Side-chain substitutions in a minibinder against a bacterial globin

The target was a globin from Pseudomonadota.

Target sequence: MSRDSLRALVHAFYADVRRDAALAPVFDAAIGAHWETHLERMVEFWCTMMLDTRSFSGSVFGTHMQLKGVEPVHFERWMSLWYRHTAAGFEATDRKQLREKAEMIGRSLFLGFFSTPAKFIADDDGRVVVERC

Starting binder sequence: LKELLEEAKTMSKEELRELGIKILKEYFGIDVSKDPVFNFGFGPKMLYKIVVKLIELAEKKEQ

Predicted starting complex, target first:
Amino acid sequence: MSRDSLRALVHAFYADVRRDAALAPVFDAAIGAHWETHLERMVEFWCTMMLDTRSFSGSVFGTHMQLKGVEPVHFERWMSLWYRHTAAGFEATDRKQLREKAEMIGRSLFLGFFSTPAKFIADDDGRVVVERC
Amino acid sequence: LKELLEEAKTMSKEELRELGIKILKEYFGIDVSKDPVFNFGFGPKMLYKIVVKLIELAEKKEQ
């Protein structure tokens, strides 16, 4: 796994986020004209998470809590896209870690938005649903 | 659990975090002990809101 492979993942993933009828409005409202800067921050975030580069610092947590109109379905779509984009191009260990770290972030954010414990359940097709506990 | 609701009103951020981790693991099977958002991303008001709800939900599971 490398910075280049993480950059490719992040860019392809967010291209689909920007085309998703449900996710696009939420992200566009928060990011506006600053998508290029946002993508670079996400590449550095994932490099820090996966490669321990320490190239990301900041309050990614606080930024997410400022999003407007977030509903449980947005978590399902976001995670389903992540599963799709991590399905190939990575060794099994790296794919597992990419998915586990996304779920760590997602379940805590879900608590922040809805005060409800939740798990992410992937089916055989890679679709992810939120199971509320 | 009822005593925990009253105690939570005076808990520090650290105490609320530890209680939330415990309840999530014991009652909901979710381990957030290493989750960066849960451990570092919530202010005390948000964490209090989350923990109070978790106590209430855990109490319902015991019934």

All structures and binding effects described here were computed, and none was measured in the laboratory.

The first step made the substitutions D31Y/I50L in the binder, and predicted binding was greatly reduced. D31 had hydrogen-bonded through its backbone to target R107, while I50, in the binder's fourth helix, had rested against target L111. The variant could not be placed reliably on the target, so its new contacts were unknown. The starting design remained the incumbent, the best design so far.

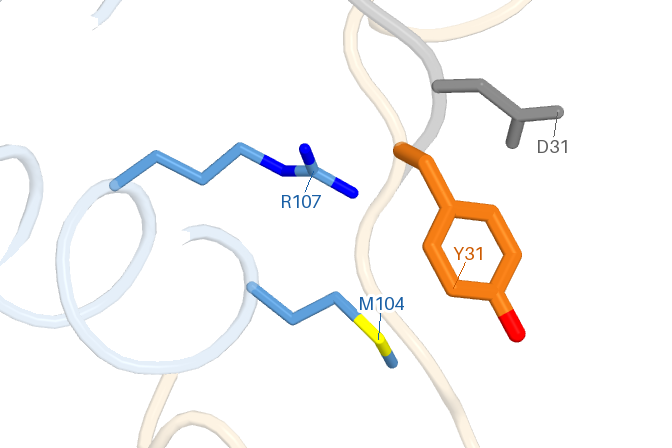
D31Y near target M104 and R107, with the variant laid onto the earlier pose; the old side chain is gray, the new one orange and the target's residues blue. These views use one predicted model apiece and draw its polar contacts as dashes; the text follows the consensus of the predictions, so the two can differ.

P36L/K53T came next and ranked worse than the incumbent. Binder P36 had grazed target M104, whereas leucine there grazed target M49, and T53 kept the lysine's contact with target S115. These small differences did not explain the decline, although losing a rigid proline or putting a beta-branched threonine in a helix may have unsettled the binder.

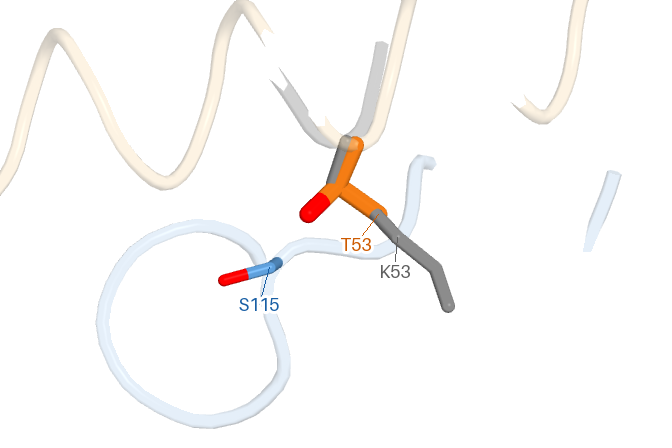
K53T beside target S115.

The third step, V37L/K53M, was strongly disfavored by the calculation. V37, in the binder's third helix, had sat against target F61 and S108, and K53 against target S115. No dependable model of the complex emerged. Leucine may have been too long for the valine's niche, but the simultaneous loss of the lysine's charge left the cause open.

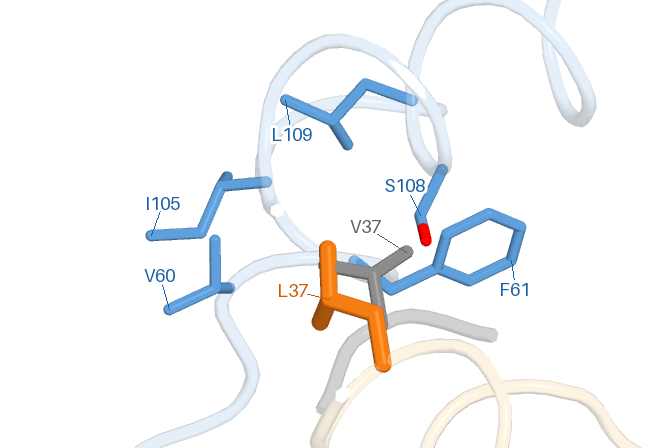
V37L among target V60, F61, I105, S108 and L109.

F28L/F42V was predicted to be highly deleterious. F28, in the binder's second helix, had lain against target P117 and C133, and F42, in a loop, had covered target G112. Glycine leaves room for a broad ring to approach a helix backbone, and valine could hardly fill the same space. That remained an inference, since both rings went together and the variant's binding mode was unresolved.

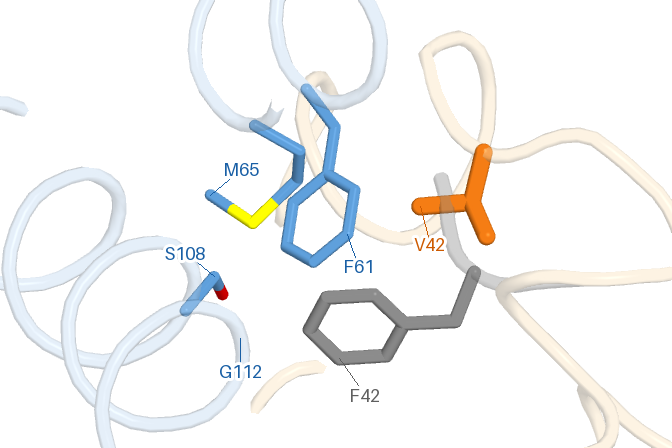
F42V with target F61, M65, S108 and G112.

With P36V/L54F, the design ranked much worse. Binder P36 had only brushed target M104, but L54, in the fourth helix, had made a nonpolar contact with the ring of target P117. The calculation found no convincing placement for the variant. Phenylalanine could have crowded that contact, or valine could have loosened the backbone at position 36.

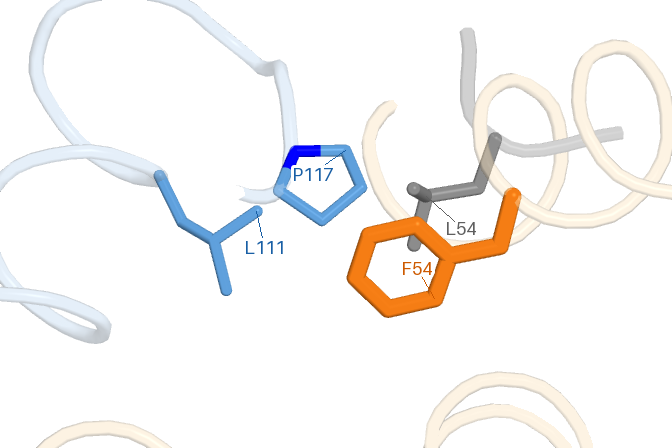
L54F near target L111 and P117.

The sixth step introduced D31N/K49R and was expected to reduce affinity sharply. Binder K49 had been at the edge of the interface by target S115, and the bond from D31 to target R107 had used the backbone, so both substitutions looked mild. Yet the position of the binder became uncertain. The old contacts did not account for this, though the aspartate's charge may have helped beside the arginine.

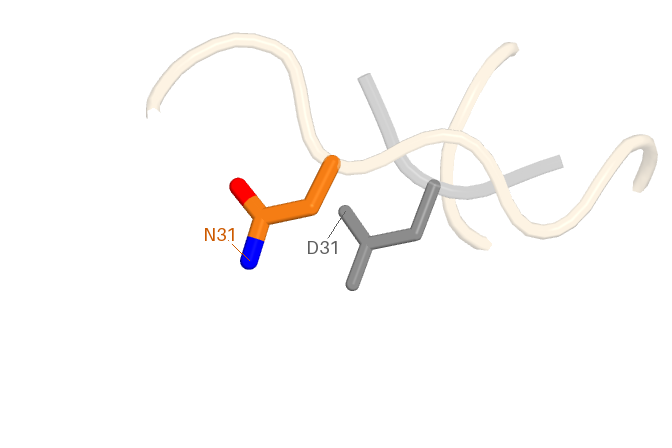
D31N with the variant laid onto the earlier pose, where no target residue is close enough to be drawn.

Predicted binding fell steeply with G29D/D35N. In the binder's loop, G29 had skimmed target K119, while D35 had lain against target M104, formed a salt bridge with R107 and hydrogen-bonded to S108. No reliable complex was obtained. Asparagine can form hydrogen bonds but not a salt bridge, which offered one explanation; the loop's possible need for a flexible glycine offered another.

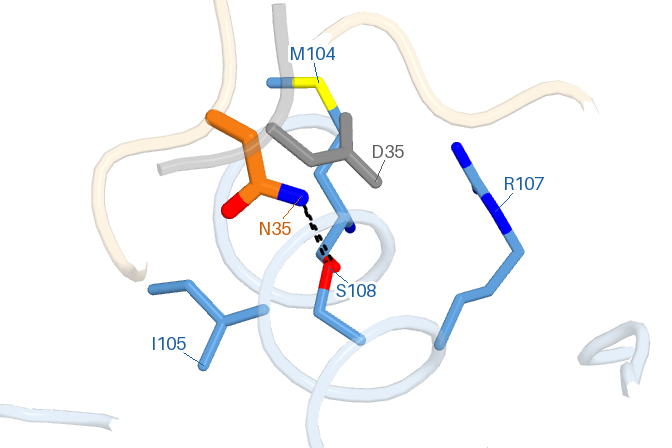
D35N with target M104, I105, R107 and S108.

The calculation heavily disfavored M46S/I50H. Both positions lay on the binder's fourth helix, with M46 just reaching target G112 and I50 meeting target L111. The substitutions made this face more polar, presumably a poor match for the target's leucine, but the model was too uncertain to show new contacts. The starting design was still the incumbent.

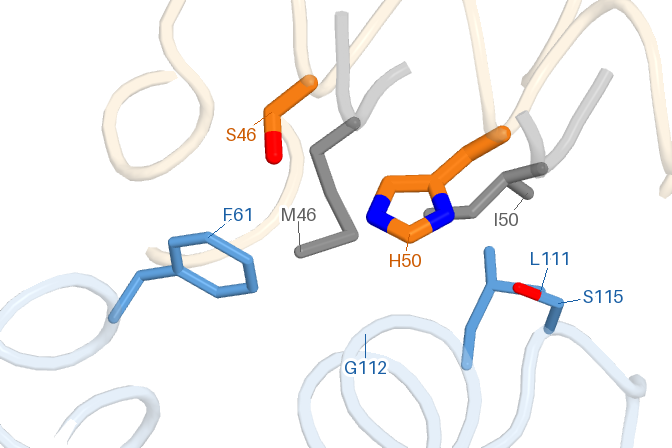
M46S and I50H facing target F61, L111, G112 and S115.

The ninth step, K34E/G41E, improved predicted binding. Binder residue 34 remained on the fringe of target M104. In the third helix, G41 had scarcely reached target F61, whereas E41 lay against target S59, V60 and F61, hydrogen-bonding to S59 and to the backbone of the other two. These begin a target helix, where exposed backbone NH groups suit a carboxylate. E41 was thus the likelier source of the gain, though it was not tested alone. This variant became the incumbent, and both substitutions were carried forward.

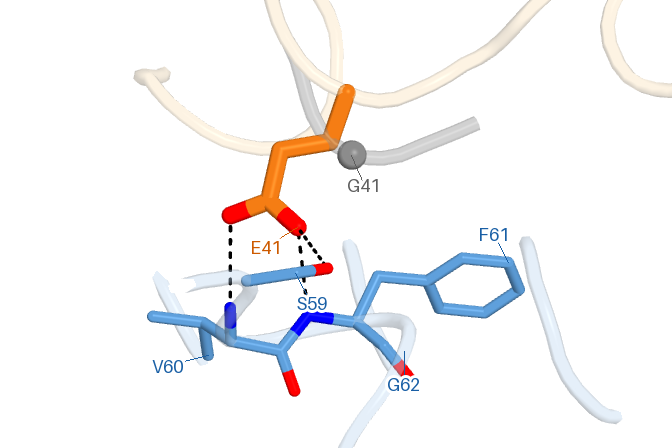
G41E with target S59, V60, F61 and G62.

I30L/D31E ranked far below the new incumbent. Binder I30 had nestled against target P117 and the strand residues A118 and K119, next to the backbone bond from D31 to target R107. Both replacements kept the original chemistry, yet the variant had no well-defined binding mode. This suggested that the loop depended on side-chain shape and length, and that a negative charge at position 31 might not suffice.

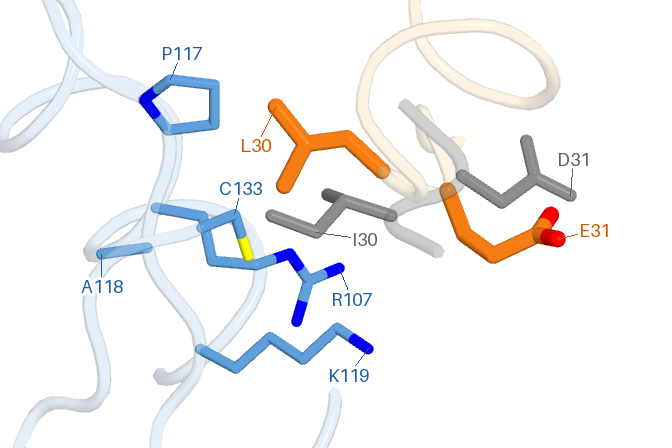
I30L and D31E near target R107, P117, A118, K119 and C133.

A large loss of affinity was predicted for P36G/K49L. In the incumbent, binder P36 leaned on target M104, and K49 was still marginal to target S115. The variant could not be docked with confidence. Glycine gives up both the surface and the rigidity of proline, and either may have mattered, as may the lysine's charge.

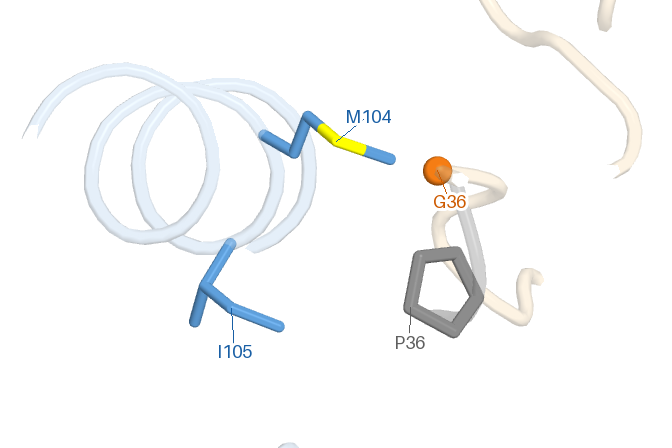
P36G near target M104 and I105, with the variant laid onto the earlier pose.

The twelfth step combined F38N with L54F and was predicted to be very deleterious. F38, in the binder's third helix, had hydrogen-bonded through its backbone to target S108 and pressed against target L111, while L54 had met target P117. No trustworthy arrangement was found. Asparagine would be a poor partner for the leucine, but L54F had already appeared in a disfavored pair, so the loss could not be assigned to F38N.

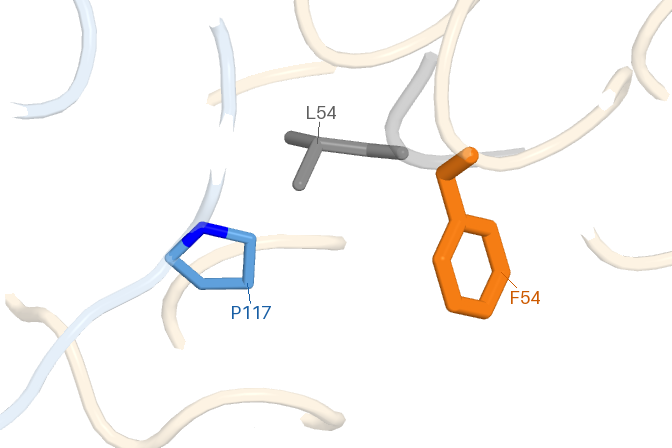
L54F beside target P117, with the variant laid onto the earlier pose.

L24A/K53W reduced predicted binding severely. From the binder's second helix, L24 had spanned target L111 and P117, and K53 had lain along target S115. The new interface could not be modelled reliably. Alanine probably left a gap in a nonpolar patch, and tryptophan may have been an awkward neighbor for the small, polar serine.

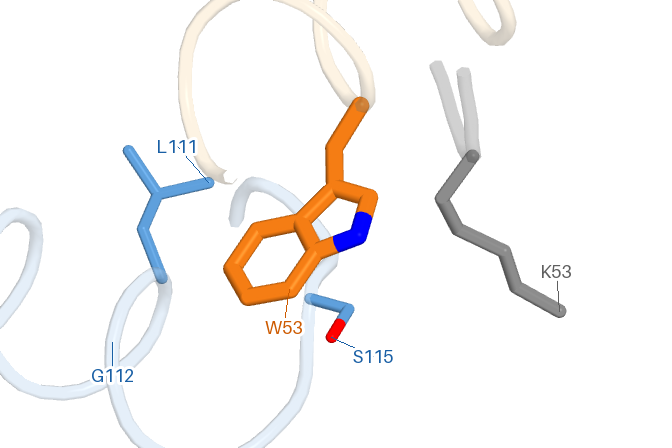
K53W with target L111, G112 and S115.

G29K/K53L also ranked much worse. Binder K29 grazed target K119 as the glycine had, and L53 still met target S115. The differences lay elsewhere: V37 gained contact with target F61 and I105, but L24 left target L111, and target R107 lost both its hydrogen bond to the D31 backbone and its salt bridge with D35. Replacing the glycine may have disturbed the loop carrying those aspartates, though K53L could have contributed.

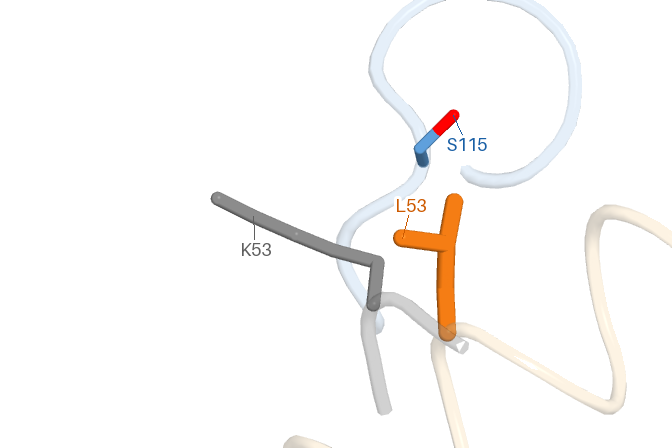
K53L beside target S115.

The fifteenth step, I30V/E41L, was strongly disfavored. It shortened the binder side chain that met target P117, A118 and K119, and removed the carboxylate that bonded to target S59, V60 and F61. The variant found no credible seat on the target. Leucine's side chain cannot accept hydrogen bonds, so the result fitted a polar role for E41 without separating it from the effect of I30V.

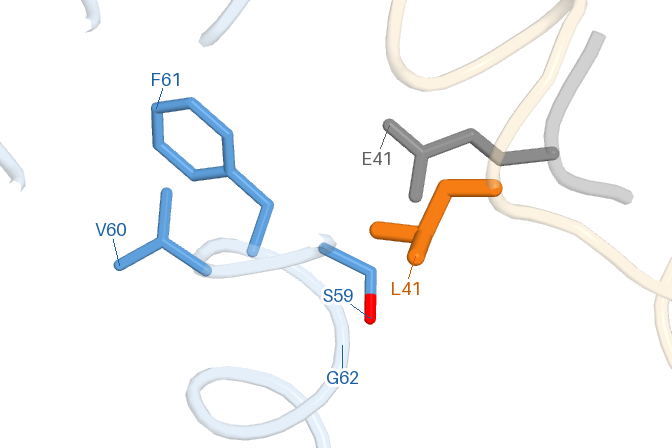
E41L with target S59, V60, F61 and G62.

D35L/L54F was expected to reduce affinity greatly, and the binder adopted a different pose. Binder residue 35 gave up target M104, R107 and S108, with the leucine lying against target M49, K101 and I105 instead. F54 met target F61, L111 and G112 in place of P117. The new nonpolar contacts apparently did not make up for the original arrangement and its salt bridge.

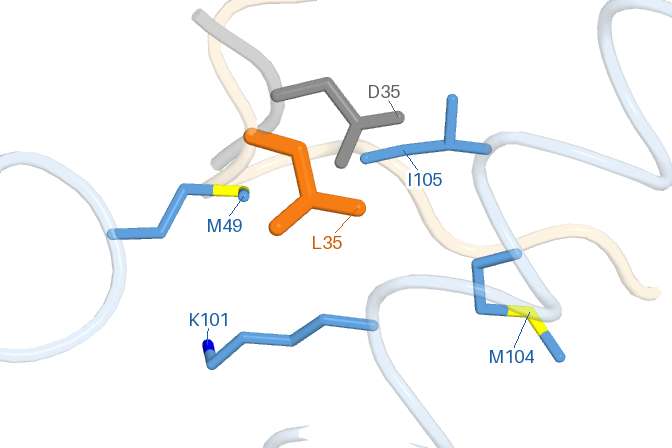
D35L with target M49, K101, M104 and I105, with the old binder laid onto the new pose.

For F28Y/I30F, predicted binding was much reduced. Binder Y28 stayed against target P117 and C133, and F30 added target R107 and C133 to the isoleucine's contacts. V37 also gained target F61. However, D31 and D35 lost their bonds to target R107, and the F38 backbone lost its bond to target S108. The larger ring at position 30 may have intruded on the arginine, trading polar bonds for less useful surface contact.

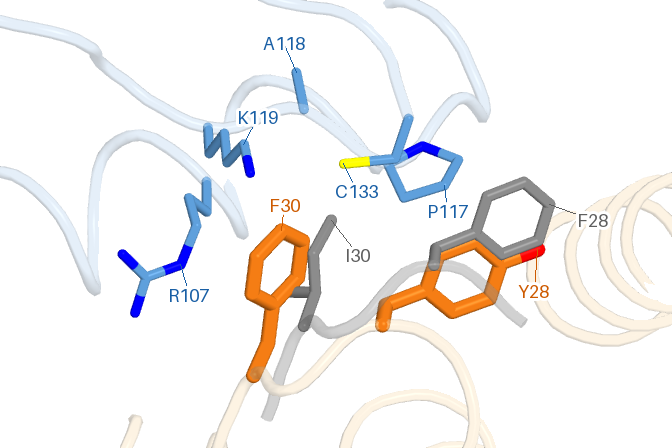
F28Y and I30F with target R107, P117, A118, K119 and C133.

F28N/E34R was predicted to be beneficial. Binder N28 kept the contacts with target P117 and C133 and added a hydrogen bond to the C133 backbone, which a phenylalanine side chain cannot form. R34, like the glutamate, only skirted target M104. Elsewhere I30 gained target C133 and V37 gained target I105, while D35 lost its hydrogen bond to target S108 but kept the salt bridge. The bond from N28 was a plausible cause of the gain, although the charge reversal at position 34 was not tested separately. This variant replaced the incumbent.

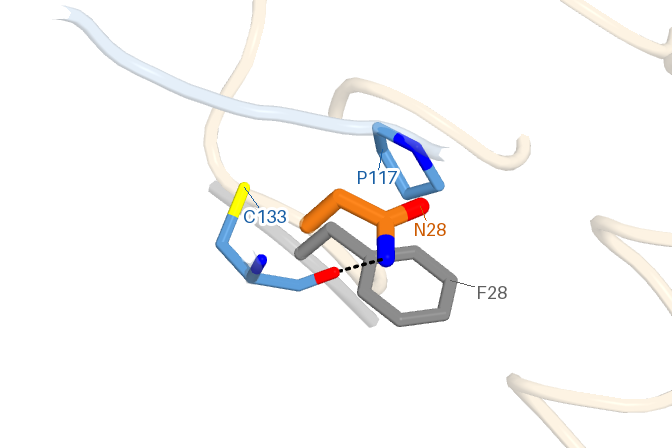
F28N with target P117 and C133.

That design was the best overall. It differed from the start by F28N/K34R/G41E, ranked far better, and had a confidently predicted interface.

Final binder sequence: LKELLEEAKTMSKEELRELGIKILKEYNGIDVSRDPVFNFEFGPKMLYKIVVKLIELAEKKEQ

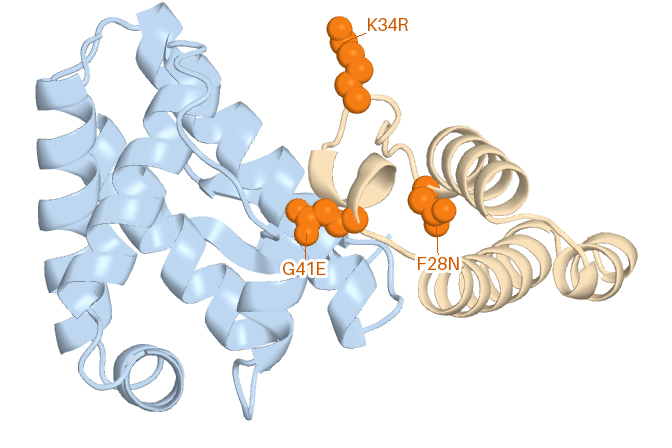
The whole final complex, with the target pale blue, the binder pale orange and the side chains that differ from the start as orange spheres.

The predictions favored a binder that joined a close-fitting nonpolar face to well-placed polar groups, though paired substitutions left each individual preference an inference. The favored polar groups were a glutamate at binder position 41 for the helix start at target S59, V60 and F61, an aspartate at 35 for target R107, and an asparagine at 28 for the backbone of target C133. Backbone bonds from D31 to target R107 and from F38 to target S108 completed the set. On the nonpolar face, binder L24, F38 and I50 covered target L111, and L24, I30, L54 and L57 surrounded target P117. Binder V37, F42 and M46 met target F61, with F42 also lying over target G112.

The calculation disfavored every variant that replaced binder G29, I30, D31, D35, P36 or K53, even conservatively, and every one with phenylalanine at 54. It also argued against shrinking the nonpolar side chains or making them polar around target L111 and G112, and against added bulk that came at the cost of the bonds to target R107. Peripheral binder position 34 appeared to tolerate either charge. Both predicted gains coincided with a new hydrogen bond from a binder side chain to the target's backbone.